The target is a DUF4352 domain-containing protein from unclassified Ignavibacteriota, possibly a single domain of it.

Target sequence: MKKLQILMAIALLSFMFSCSEEDSPVVPDAKETNSIELTAVEGTDITKSIGFPQEGQTELIISYHTTITNKGTRDILLYAKMEIMEMADGQFSYFCWGDIDNNEGTCYPPLKEDFLSDRIMTVKAGTTTPPGNFLQYISDDLQGGVAKIRYIVYEKENEANRDTIIYNITVTK

Starting minibinder sequence: SEEERRAAERERRVFHRWVLRIFRGLLDDDPEEAAEFGPPVTPEKRRIGDQYERLVAAGRDDEATRYVQEHMPEHFAR

Predicted complex (target, then binder):
Amino acid sequence: MKKLQILMAIALLSFMFSCSEEDSPVVPDAKETNSIELTAVEGTDITKSIGFPQEGQTELIISYHTTITNKGTRDILLYAKMEIMEMADGQFSYFCWGDIDNNEGTCYPPLKEDFLSDRIMTVKAGTTTPPGNFLQYISDDLQGGVAKIRYIVYEKENEANRDTIIYNITVTK
Amino acid sequence: SEEERRAAERERRVFHRWVLRIFRGLLDDDPEEAAEFGPPVTPEKRRIGDQYERLVAAGRDDEATRYVQEHMPEHFAR
């Protein structure tokens, strides 16, 4: 079911591109500023109930995923930034960056502050990454609360070429 | 202060669980979902996780942290 939702979203984008073809001249140089499209696989508003915790359970981990589409004509080198707009006490966030499916990615330790990846990820022209770049949210001690995280992906040495998702995560008892 | 001590202990706990997740593949939510989306745990990661746990079991937490940082520096920002 989740894979079908992703495929349907991609197909809709393809139809929209077809409808606007008469306004699409080729732009061949390195100054493209709108070639990155982020997609929130589970959506941007995530609610998870603590529910009935198992004996000894002291944390809740919420995994959620972003895909990156390179709509441009050239391969791009990307950085990611995670900005903490809001985070409840006892909550942490982290992400994994790079080609995680081929064991070439990096998962950074959990953080409570803004973080910029120190590694580059390459996305080939016209491709969409698998959902292997994780944003994970850890709600320690099962306290519940709200987090708002801004996730920014931008091209190295061309920072105007970027896209942003704001994730809203609500943990309820 | 007491609040600072509790916060430091929480961060140590969270770091410890992160190490187990990344280097041992220990997920406690949904094993089928975790296996579908989690990064692979290589034999090298498992060996590092095993040594980390030995050091923690011996009460050498600061040494355990330095060990992971030294042997898998790519997981830590410069």

All structures and binding outcomes here are computed, and none has been tested by experiment.

## Positions 36, 40 and 77

What would you expect from swapping Glu36Lys, Pro40Tyr and Ala77Arg into the starting binder? Stronger predicted binding, so this variant becomes the template for further swaps. Pro40 lay against target Asn103, whereas Tyr40, in the second helix, meets the target's hydrophobic Ile100 and Phe134. Lys36 also reaches Phe134, while Arg77 loosens the hold on target Phe115. The pose shifts, and no single swap can take the credit.

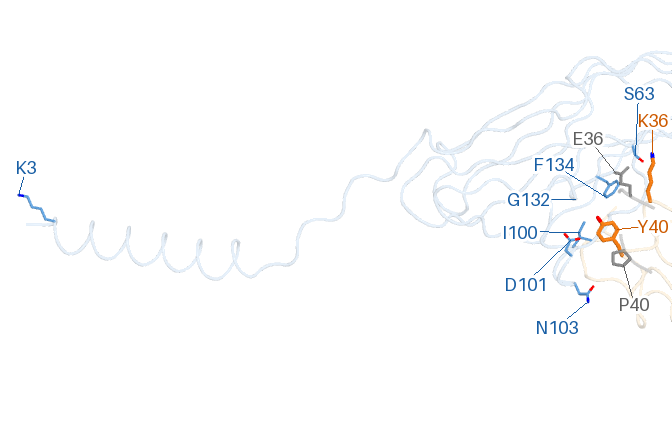
Pro40Tyr and Glu36Lys near target Ile100, Asn103 and Phe134, with old side chains gray, new ones orange and target residues blue. These views use one predicted model apiece and draw its polar contacts as dashes; the description keeps to bonds found in a majority of the models.

## Position 72

Does Met72Gln hurt binding? No, it is predicted to be essentially neutral, and the template stays. Neither side chain makes steady target contact from this loop, which may explain the tolerance.

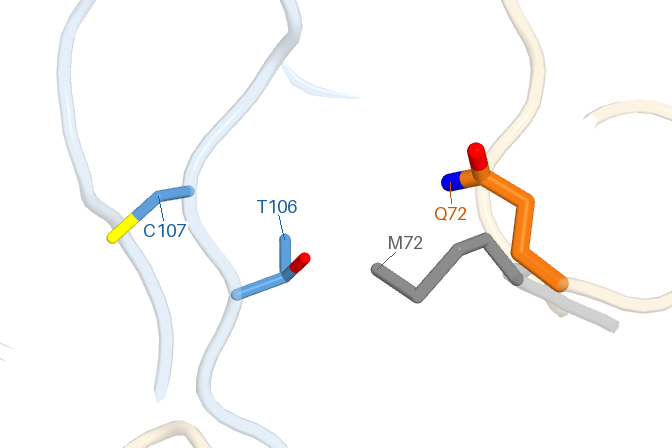
Met72Gln with target Thr106 and Cys107.

## Positions 10, 14 and 40

Is the Arg10Trp, Val14Leu, Tyr40Lys variant predicted to improve on the template? No, it is a large step backward, with no reliable placement on the target. In the template's first helix, Arg10 forms a salt bridge with target Asp140, and Val14 nestles against target Phe92 and Pro110. Lost charge pairing, crowding or the missing Tyr40 ring could each be responsible.

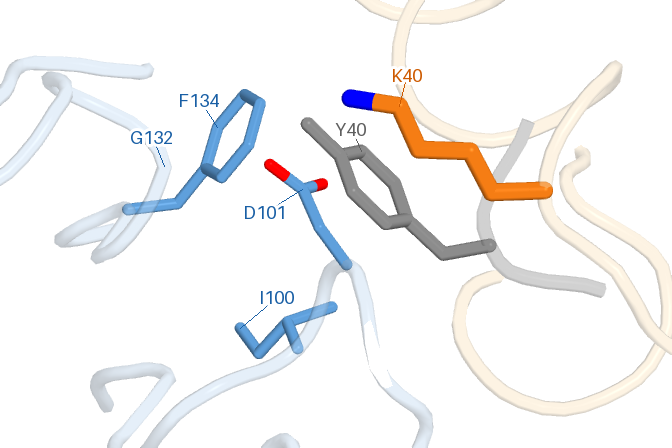
Tyr40Lys laid onto the template's pose, near target Ile100 and Phe134.

## Position 40

Does Tyr40Pro retain, exceed or fall short of the template's binding? It falls short in the prediction. The restored proline only grazes target Asn103, contact with target Ile100 and Phe134 goes, and the pose shifts. This lone reversal suggests that the tyrosine contributes by covering that hydrophobic patch.

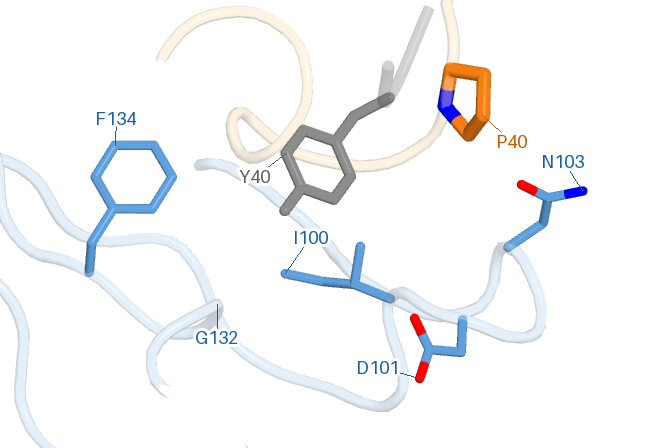
Tyr40Pro with target Ile100, Asn103 and Phe134.

## Positions 18 and 36

What should Trp18Phe with Lys36Thr do? Expect weaker binding. Phe18 keeps the tryptophan's contacts with target Tyr94, Tyr108, Pro109 and Pro110, but has no ring NH to hydrogen-bond to the Tyr108 backbone. Thr36 no longer reaches target Phe134. Either loss could matter.

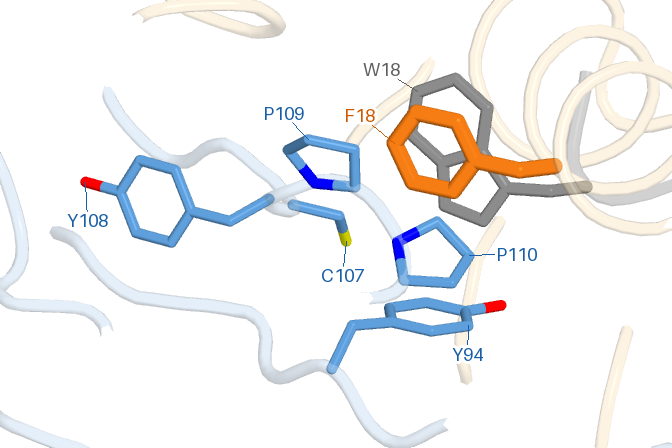
Trp18Phe among target Tyr94, Tyr108, Pro109 and Pro110.

## Positions 22 and 60

Before Ile22Phe and Arg60Asp go on the order sheet, do they hurt binding? No, they are predicted to help, and this variant becomes the template. Phe22 rests on target Cys107 as isoleucine did, perhaps filling the space better. Loop position 60 has no steady target contact either way. Binder Glu11 gains a salt bridge to target Lys112, but the contacts do not reveal which swap helps.

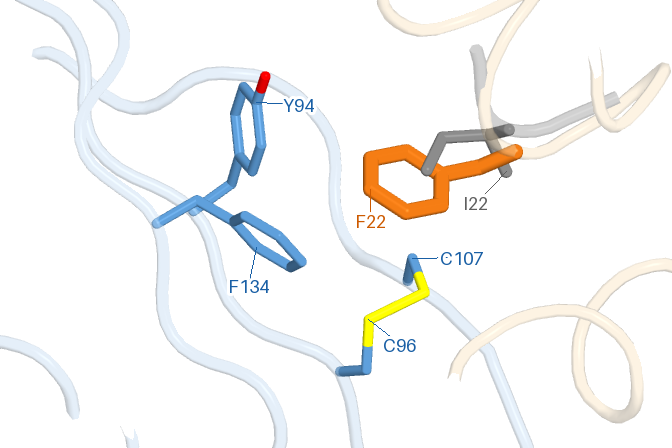
Ile22Phe with target Tyr94, Cys96 and Cys107.

## Positions 11, 18 and 37

Would Glu11Tyr, Trp18Gly and Phe37Arg be an improvement? No, predicted binding is far worse, and the pose is uncertain. The swaps remove the charge paired with target Lys112, the large ring beside target Tyr108, and the ring against target Cys107 and Phe134. Glycine may also destabilize the first helix.

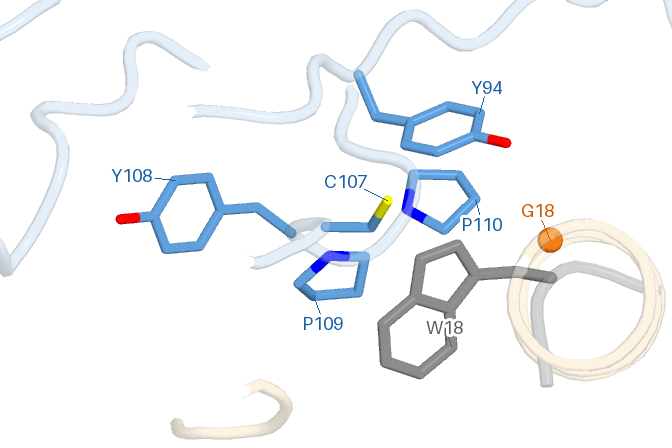
Trp18Gly with target Tyr94, Tyr108 and Pro109.

## Position 45

How does Lys45Leu measure up to the template? It falls far short in modelled binding. Lys45, in the third helix, hydrogen-bonds to the backbone of target Gly105, while leucine cannot and makes no steady contact. Binder Trp18 also loses its backbone bond, and Glu11 its salt bridge, so this polar contact may steady the wider interface.

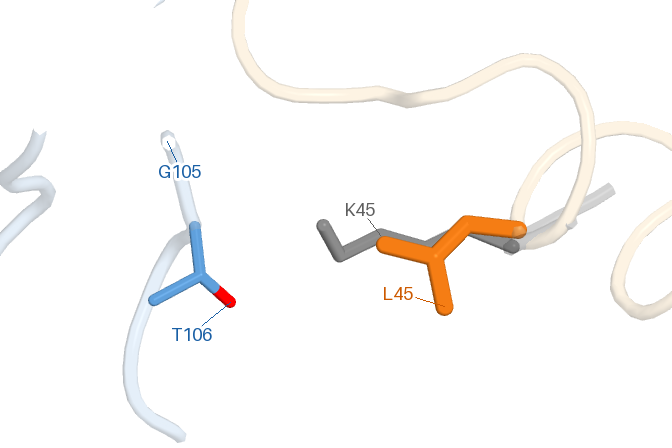
Lys45Leu beside target Gly105 and Thr106.

## Positions 17, 40 and 45

What would you expect from Arg17Lys, Tyr40Trp and Lys45Tyr? Much weaker predicted binding. Lys17 trades the salt bridge with target Glu59 for a hydrogen bond to target Thr58, and Tyr45 bonds to target Thr106 instead of Gly105. Trp40 keeps the tyrosine's contacts, now spanning target Cys96, Ile100 and Gly105 to Cys107, and adds target Trp97. The extra packing apparently cannot rescue the combination.

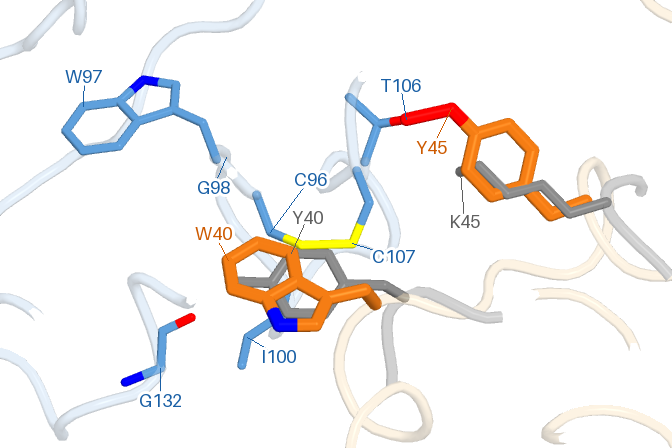
Tyr40Trp and Lys45Tyr with target Cys96, Trp97, Ile100 and Thr106.

## Positions 21 and 36

Do Arg21Tyr and Lys36Pro harm binding? Yes, badly in the prediction, which finds no dependable pose. Arg21 only brushes target Ile61 in this template, and Lys36 has no steady partner, so lost contacts explain little. Proline may disrupt the second helix.

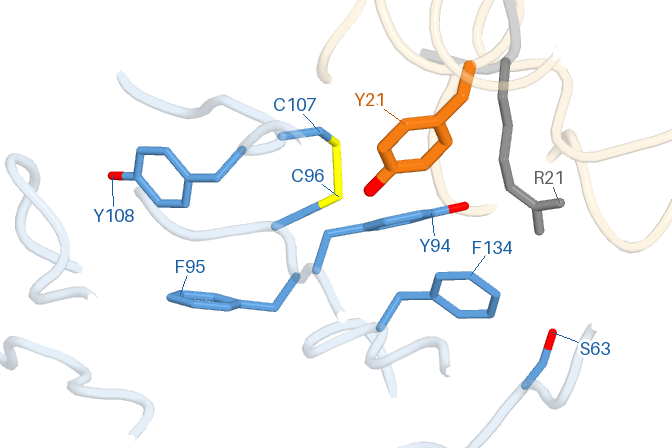
Arg21Tyr near target Ser63, Tyr94 and Phe134.

## Position 21

Is Arg21Gln alone predicted to beat the template? No, it is far worse, again without a trustworthy pose. The arginine's slight contact with target Ile61 does not account for this. Its length or positive charge may matter.

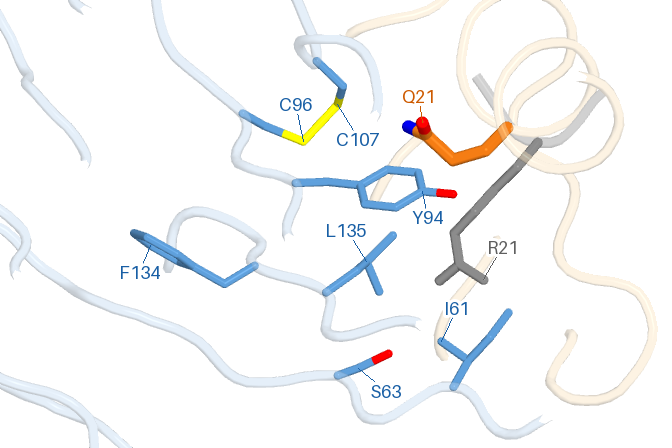
Arg21Gln near target Ile61, Ser63 and Tyr94.

## Positions 40 and 45

Does Tyr40Ile with Lys45Tyr match the template? It falls well short in predicted binding, and its placement is unresolved. Isoleucine probably cannot cover the tyrosine's broad patch around target Ile100, and the lysine that bonded to target Gly105 is gone too.

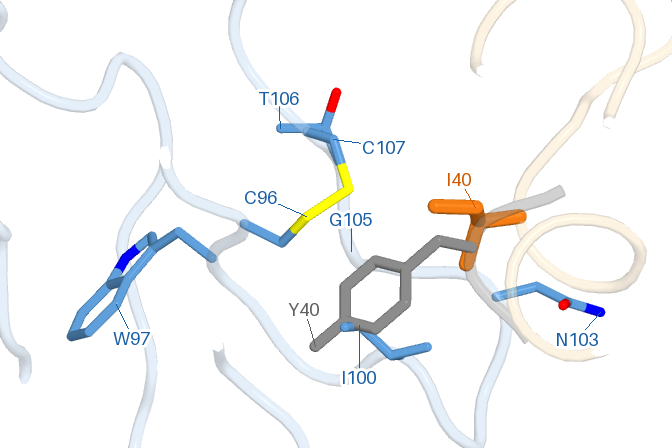
Tyr40Ile with target Cys96, Ile100 and Cys107.

## Positions 33 and 40

What happens with Glu33His and Tyr40Lys? Expect weaker binding. Glu33 hardly touched target Ser63, whereas His33 meets target His65, Pro131 and Asn133 and hydrogen-bonds to the Pro131 backbone. Lys40, however, keeps none of the tyrosine's packing. The pose shifts and binder Trp18 loses its backbone bond, so the losses seem to outweigh the gains.

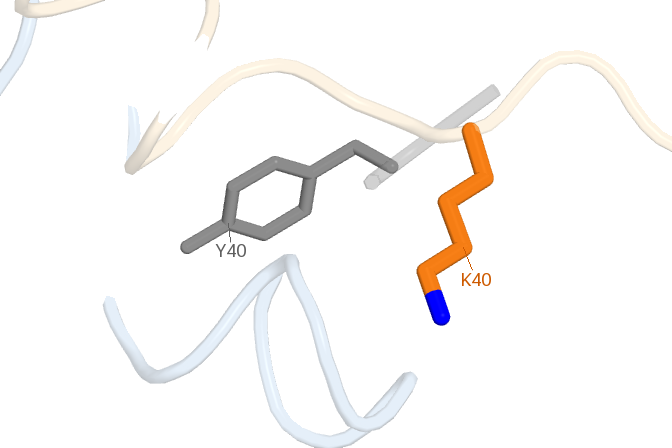
Tyr40Lys, with the old binder laid onto the new pose and no target residue close enough to draw.

## Position 37

Would ordering Phe37Glu cost any binding? Yes, a great deal by prediction, and no convincing pose emerges. Phe37 sits against target Cys107 and Phe134, a nonpolar surface that probably suits a ring much better than a charged carboxylate.

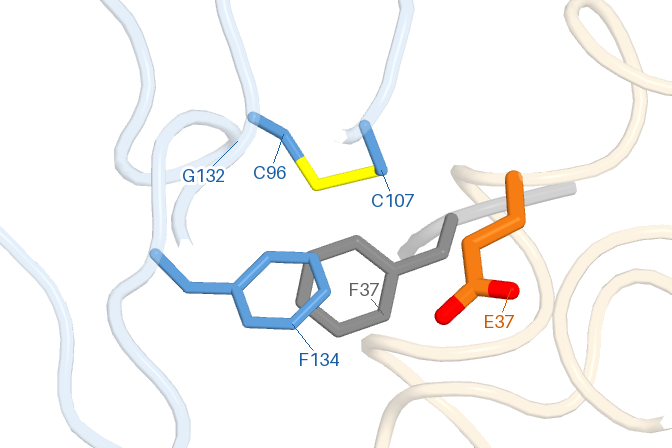
Phe37Glu with target Cys96, Cys107 and Phe134.

## Position 45 again

Is Lys45Arg predicted to be an improvement? Yes, and it becomes the template. Arginine keeps the hydrogen bond to the target's Gly105 backbone, although it sits near the like charge of target Arg119. Binder Arg21 gains a hydrogen bond to target Tyr94. Arginine's longer reach may seat the binder better.

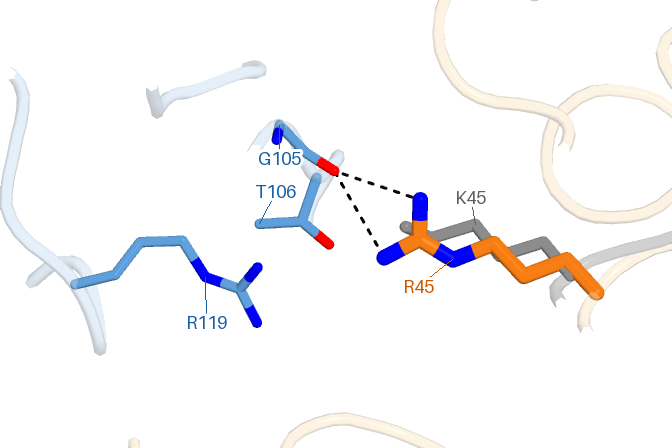
Lys45Arg with target Gly105, Thr106 and Arg119.

## Positions 17, 22 and 27

Does the Arg17Lys, Phe22Ile, Leu27Pro variant keep pace with the template? It falls far short in computed binding. Lys17 preserves the salt bridge with target Glu59, but Ile22 touches only target Cys107, where phenylalanine also reached Thr106. Position 27 makes no steady contact, though proline could reshape its loop. The pose shifts, and binder Arg21 loses its bond to target Tyr94.

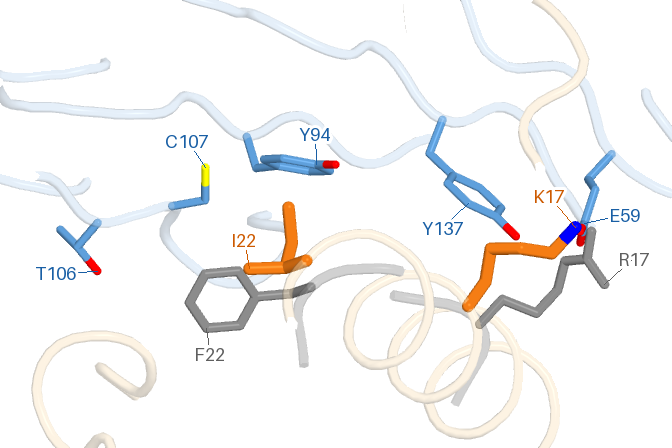
Arg17Lys and Phe22Ile with target Glu59, Thr106 and Cys107.

## Positions 17, 27 and 70

What would Arg17Lys, Leu27Pro and Glu70Ala bring? Expect much weaker binding. Lys17 still pairs with target Glu59 and adds a bond to target Thr58, while positions 27 and 70 have no steady target contact. Binder Arg21 gives up hydrogen bonds to target Tyr94 and Gln136 for a salt bridge with Glu59, so the damage may be indirect.

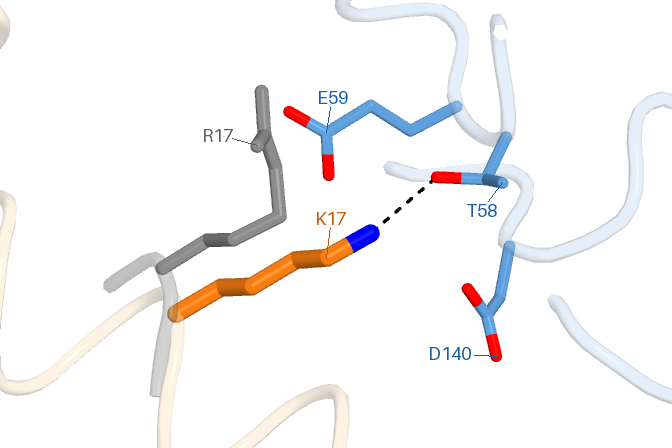
Arg17Lys with target Thr58, Glu59 and Asp140.

## Positions 22 and 69

Do Phe22Ile and Gln69Met hurt? Yes, predicted binding suffers greatly. Ile22 loses target Thr106, and binder Arg21 loses its bond to target Gln136. Position 69, in the fourth helix, has no steady target contact before or after. That points toward the lost ring, though the swaps are not tested separately.

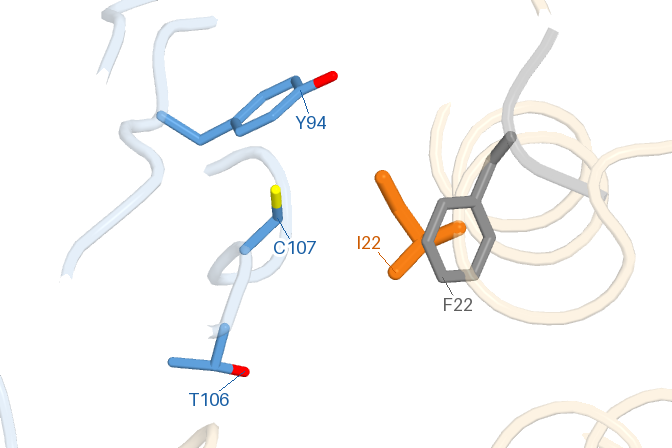
Phe22Ile with target Tyr94, Thr106 and Cys107.

## What the predictions favor

The best design carries Ile22Phe, Glu36Lys, Pro40Tyr, Lys45Arg, Arg60Asp and Ala77Arg. It is predicted to bind far better than the starting binder, with a confidently modelled interface.

Final sequence: SEEERRAAERERRVFHRWVLRFFRGLLDDDPEEAAKFGPYVTPERRRIGDQYERLVAAGDDDEATRYVQEHMPEHFRR

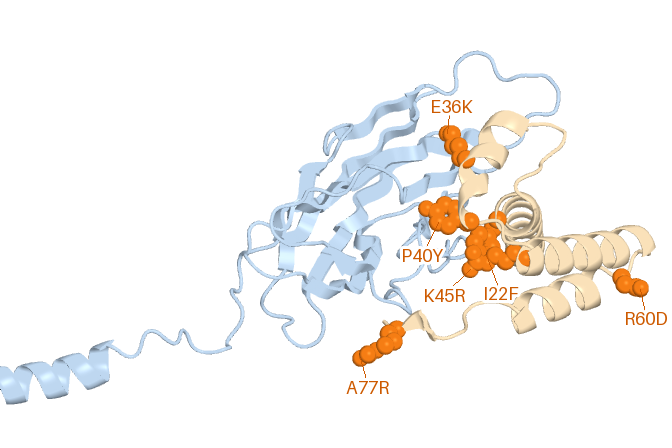
The final complex, with the target pale blue, the binder pale orange and side chains that differ from the start as orange spheres.

The predictions favor aromatic binder side chains on the target surface around Tyr94, Ile100, Cys107 to Pro110 and Phe134. Single swaps support binder Phe37 and Tyr40, while combined swaps suggest keeping Phe22 and Trp18, with its backbone hydrogen bond. Binder Val14 and Phe76 add further packing.

Around these, the predictions favor long polar side chains. Binder position 45 does best with arginine bonding to the target's Gly105 backbone, and position 21 with arginine reaching target Tyr94 and Gln136. Binder Glu11, Arg13 and Arg17 pair with target Lys112, Asp140 and Glu59, respectively, though none is tested alone.

The clearest things to avoid in the binder are glutamate at 37, proline at 40, glutamine at 21 and leucine at 45. Lysine at 17 or 40, tyrosine at 45 and proline at 27 or 36 are also suspect, but appear only in combinations with weaker predicted binding.